# Editing a minibinder against a bacterial helicase

Target, a bacterial helicase: MPKLNTFDVVIRTGARGPGAAPKWSINGFVVDFEQSKGGTGPGETFEGTANPGSFPHTLLIRGPESGAWDIEEARITYFTQGDQPYAVRLGAVTLDADADLNIWYERPQKVFDV

Starting binder: GYNIKLMEKDMIELAMEFGLSEKEAKKAIKEFEKYAEENYEEDESLPEPKQYFRLFDFYFEFVKKYVKERNANQ

All structures and binding outcomes here are computed predictions, not measurements.

## Helices 1 and 3 of the binder

True or false: with M7->L/K64->M, the binder is predicted to bind less well than the starting design, our first template?

False; it is predicted to bind about as well, and the template stays. On helix 1, L7 rests against target F29 as methionine does. On helix 3, M64 adds a contact with target F112, while target F29 trades binder L6 for binder F53. These nonpolar changes bring no clear net benefit.

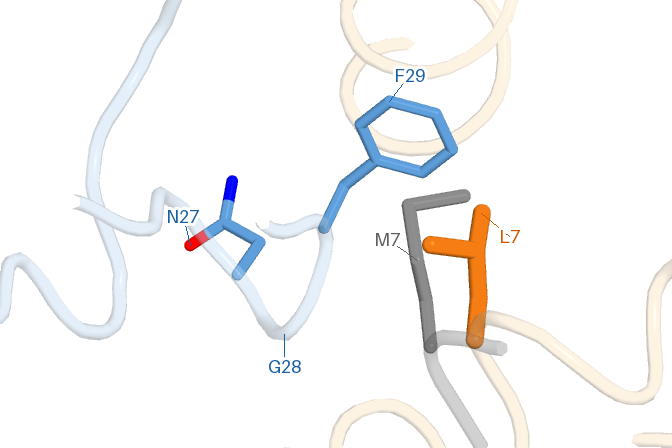
M7->L beside target N27, G28 and F29, with the old side chain gray, the new one orange and target residues blue. Dashes in these pictures mark polar contacts in a single prediction; the text counts only contacts that most of the models share.

Is it true that the E13->R/L14->V mutant and the template are expected to bind about equally?

No; the mutant fares worse, with no reliable placement on the target. In the template, L14 lies against target H57, while E13 only grazes target H57 and T58. The shorter, less helix-friendly valine may lose that support, though arginine could also be responsible.

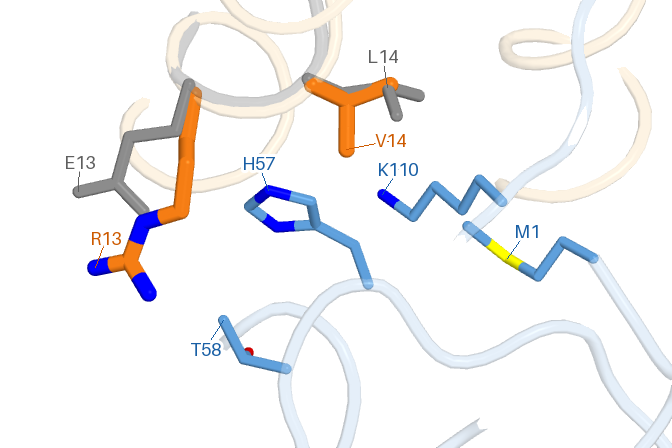
E13->R/L14->V overlaid on the template's pose, with target M1, H57, T58 and K110.

How should F18->E/D57->E rank against the template in predicted binding?

Level with it, so neither edit is kept. Binder position 18 gives up its contact with target F112. E57 retains a hydrogen bond to target S54 and contact with target F55, but loses the bond to the latter's backbone. A longer acid apparently does much of aspartate's job.

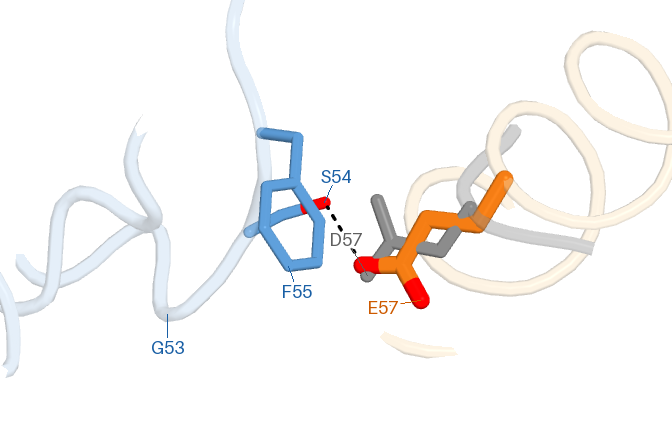
D57->E beside target G53, S54 and F55.

Does K50->L/F53->T compromise predicted binding?

Yes, and the mutant has no dependable pose. The template's K50 hydrogen-bonds to the backbone of target N51 and P52, while its F53 nestles among target W24, I26, V31, P52 and S54. Leucine's side chain cannot make those bonds, and threonine is probably too small for that largely nonpolar pocket.

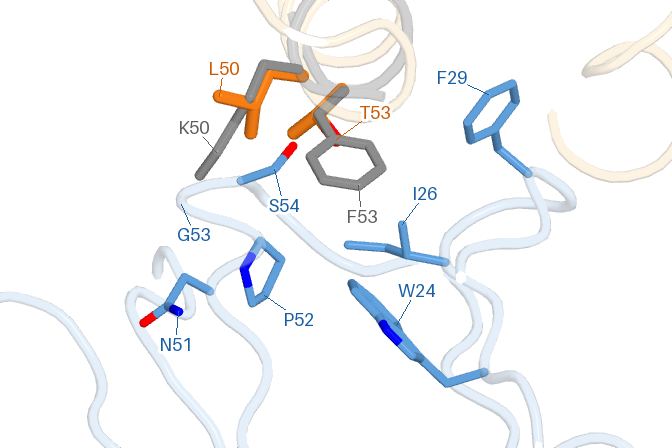
K50->L/F53->T overlaid on the template's pose, with target W24, I26, F29 and N51 through S54.

## Around target N27 and F29

True or false: with E17->S/F56->W, modelled binding falls below the template's?

False; it improves, and this mutant becomes the template. S17 gives up glutamate's hydrogen bond to target H57 and salt bridge to target K110. W56 keeps contact with target N27 and bonds to the backbone of target F55, plausibly through the ring NH that phenylalanine lacks.

Binder Y52, D57 and F60 also gain contacts with target N27, K3 and F55, respectively, while binder L6 and M7 leave target F29. Gains along helix 3 seem to outweigh losses along helix 1.

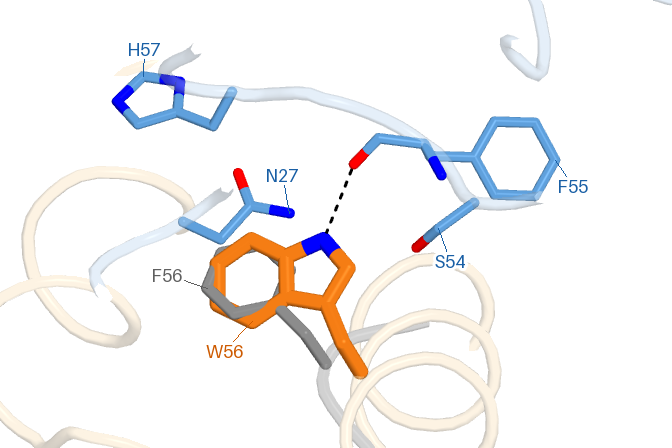
F56->W beside target N27, S54, F55 and H57.

The M7->I/E48->S mutant and the template bind about equally in the prediction: true or false?

False; the mutant is far worse. I7 settles against target G28, which methionine only brushes, and S48 loses glutamate's faint contact with target F29. These small shifts do not explain the drop.

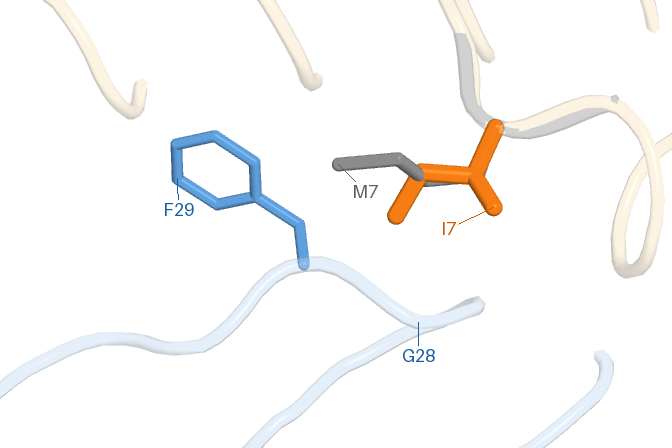
M7->I beside target G28 and F29.

Where does Y52->W/W56->V rank against the template in computed binding?

Far below it, without a trustworthy pose. The template's Y52 bonds to the backbone of target N27 and leans on target F29. Tryptophan lacks tyrosine's hydroxyl, and valine at 56 lacks the reach and donor group of tryptophan. Either loss could matter.

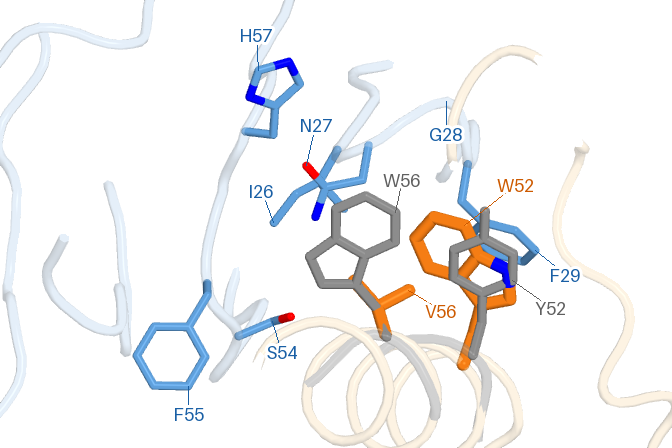
Y52->W/W56->V overlaid on the template's pose, with target I26 through F29, S54, F55 and H57.

Is S17->H/F53->Q expected to compromise binding?

Yes, severely, and no convincing complex emerges. The template's S17 hardly reaches target H57, whereas its F53 touches target I26, F29, P52 and S54. Polar glutamine in that pocket is the likelier cause, although histidine's effect is not isolated.

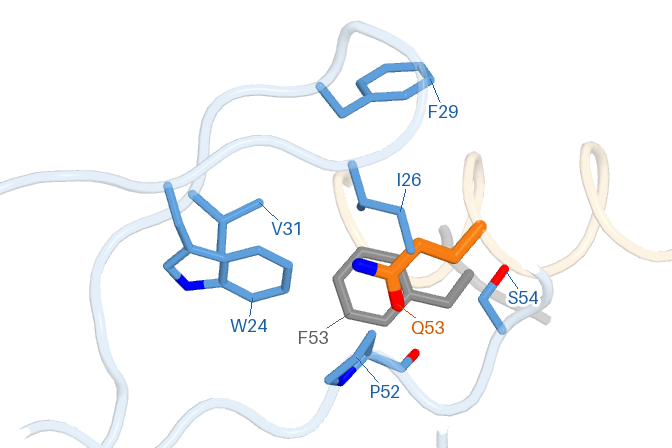
F53->Q beside target W24, I26, F29, V31, P52 and S54.

## Along the target loop from N51 to H57

True or false: with D10->A/K50->E, the binder no longer matches the template in predicted binding?

True, by a wide margin. A10 still touches target N27, but E50 loses lysine's bond to the backbone of target N51. Binder Y52 and D57 also lose their bonds to the target backbone, suggesting that the disturbance spreads along helix 3.

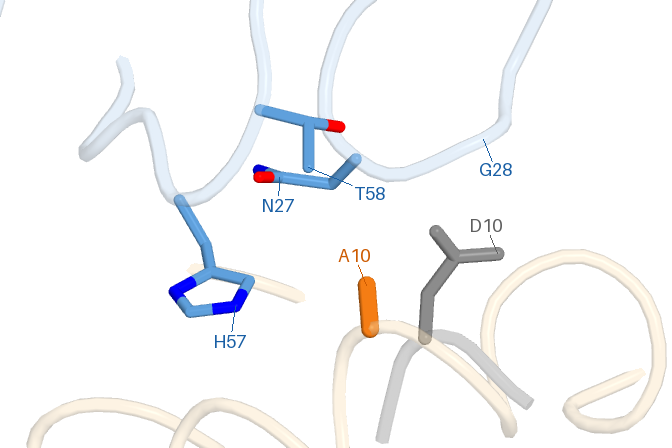
D10->A beside target N27, G28, H57 and T58.

Is it true that K50->I/D57->G leaves modelled binding about equal to the template's?

No; it is far worse, and the pose is uncertain. The template's D57 forms a salt bridge with target K3 and hydrogen bonds to target S54 and the F55 backbone. Glycine removes that carboxylate and may loosen the helix, while isoleucine cannot replace lysine's bond to target N51.

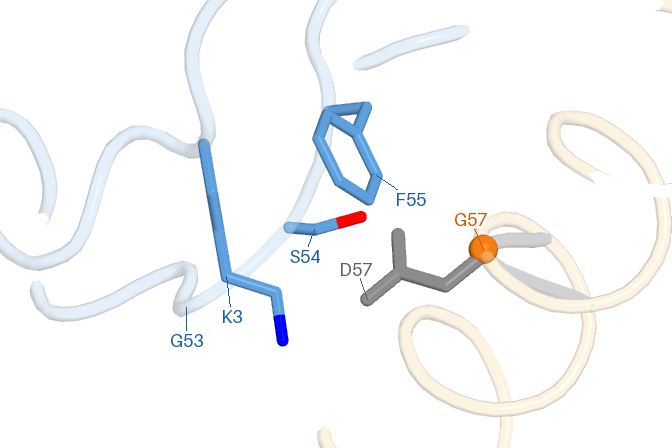
D57->G overlaid on the template's pose, with target K3, G53, S54 and F55.

How should K50->T/W56->L rank against the template in expected binding?

Far below it, with no reliable placement. Leucine is hydrophobic, but its side chain cannot reproduce tryptophan's bond to target F55. Threonine may also be too short to reach target N51 as lysine does.

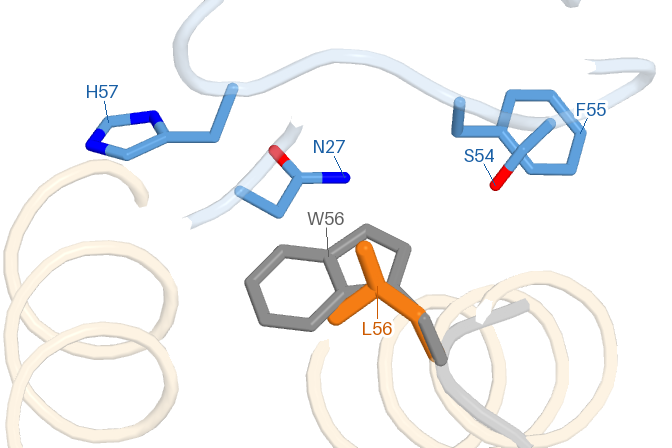
W56->L overlaid on the template's pose, with target N27, S54, F55 and H57.

Does D10->N/E13->S compromise computed binding?

It doesn't; it strengthens it, giving a new template. N10 adds a backbone hydrogen bond to its contact with target N27. S13 bonds to target H57, which glutamate only skims, and the backbone of binder L14 does too, although binder Y52 loses its bond to target N27. Neutral polar groups may fit here better than acids.

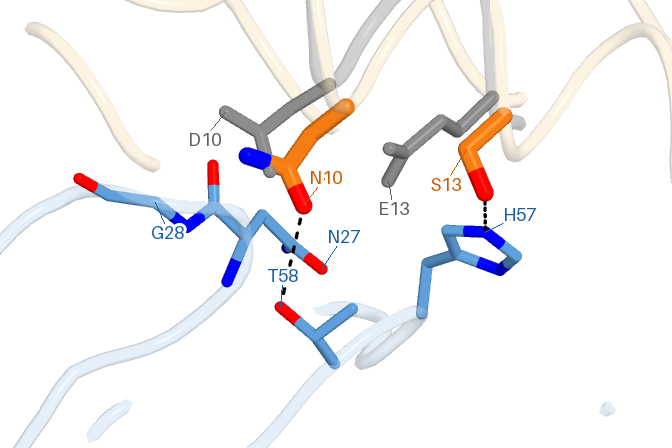
D10->N/E13->S beside target N27, G28, H57 and T58.

## The target's nonpolar patch and its rim

True or false: with F53->P/F60->H, the binder is predicted to bind less well than the template?

True, far less well, and its position is unresolved. Proline removes the ring filling the pocket by target W24, I26 and F29, and may distort helix 3. Histidine puts a more polar ring where binder F60 meets target F55.

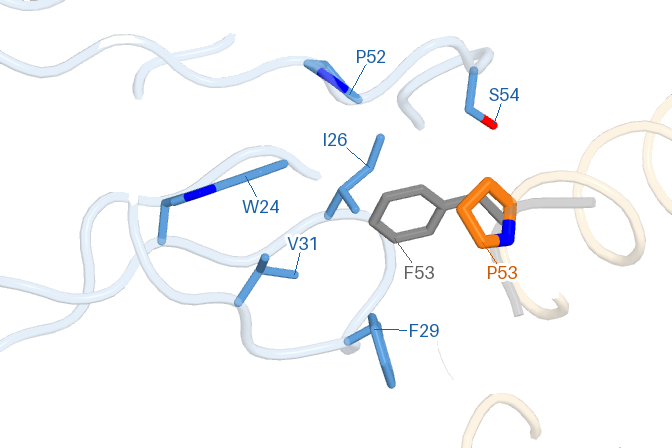
F53->P beside target W24, I26, F29, V31, P52 and S54.

The N10->L/P49->Q mutant and the template have about equal predicted binding: true or false?

False; the mutant is better and becomes the template. L10 touches target N27 without asparagine's hydrogen bond. Q49 lies against target F29 and V31, whereas the outgoing template's proline has no lasting contact. Binder Y2 and E48 also reach target F29, and binder L6 meets target G28. Broader packing may outweigh the lost bonds, which include binder K50's to target N51.

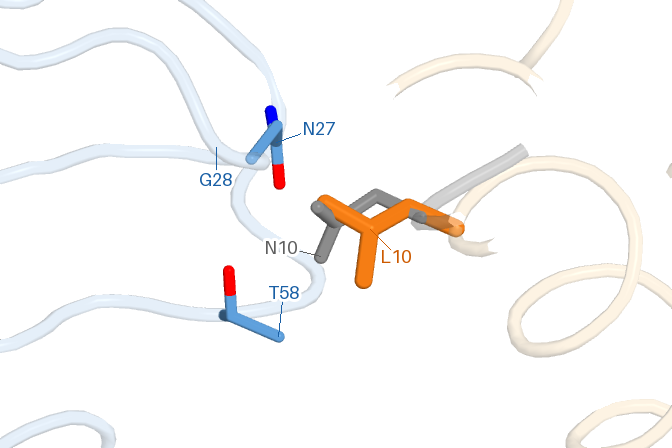
N10->L beside target N27, G28 and T58.

Where does Y52->M/F53->L rank against the template in modelled binding?

Far below it, lacking a credible pose. Both template rings touch target F29, and Y52 again bonds to the backbone of target N27. The replacements remain hydrophobic, which suggests that ring shape or tyrosine's hydroxyl matters too.

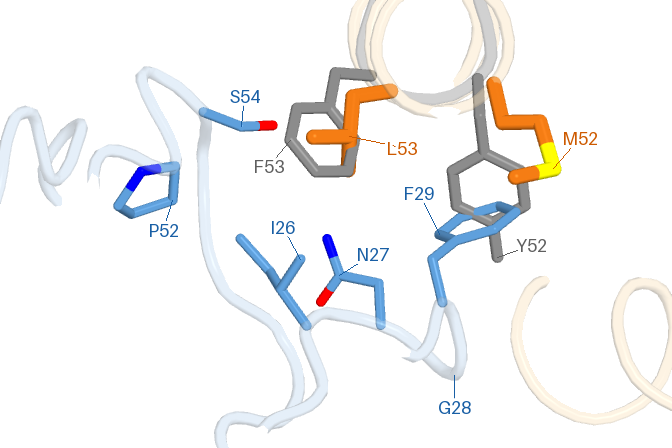
Y52->M/F53->L beside target I26 through F29, P52 and S54.

Is predicted binding compromised by L10->N/D57->I?

Yes, greatly, with no dependable placement. Asparagine at 10 sits against target N27 in an earlier template, so suspicion falls on I57, whose side chain cannot pair with target K3 or bond to target S54 and F55.

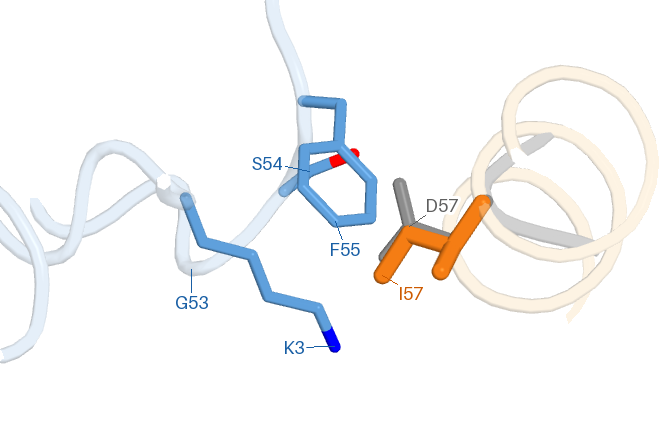
D57->I overlaid on the template's pose, with target K3, G53, S54 and F55.

## The whole interface

The best design carries D10->L/E13->S/E17->S/P49->Q/F56->W and is predicted to bind far better than the start, with a confidently modelled interface.

Its sequence: GYNIKLMEKLMISLAMSFGLSEKEAKKAIKEFEKYAEENYEEDESLPEQKQYFRLWDFYFEFVKKYVKERNANQ

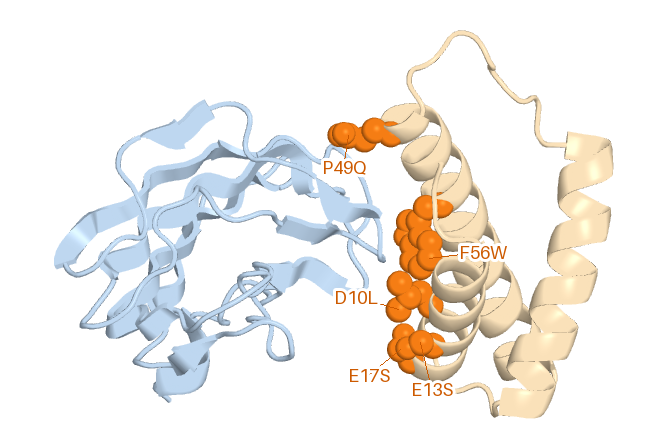
The final complex, with the target pale blue, the binder pale orange and side chains that differ from the start as orange spheres.

The predictions favor an aromatic core on binder helix 3: Y52 against target N27 and F29, F53 in the pocket by target I26 and P52, and W56 and F60 at target F55. Beside it, they favor an acid at binder position 57, facing target K3 and S54. Around the edge, they favor leucine at binder position 10, small polar serine at 13 and glutamine at 49.

Because the edits come in pairs, individual preferences remain inferences. Still, the predictions argue against replacing the core rings with smaller or more polar side chains, or removing the acid at 57. Every mutant replacing binder K50 also fares worse, though its partner edits may explain that.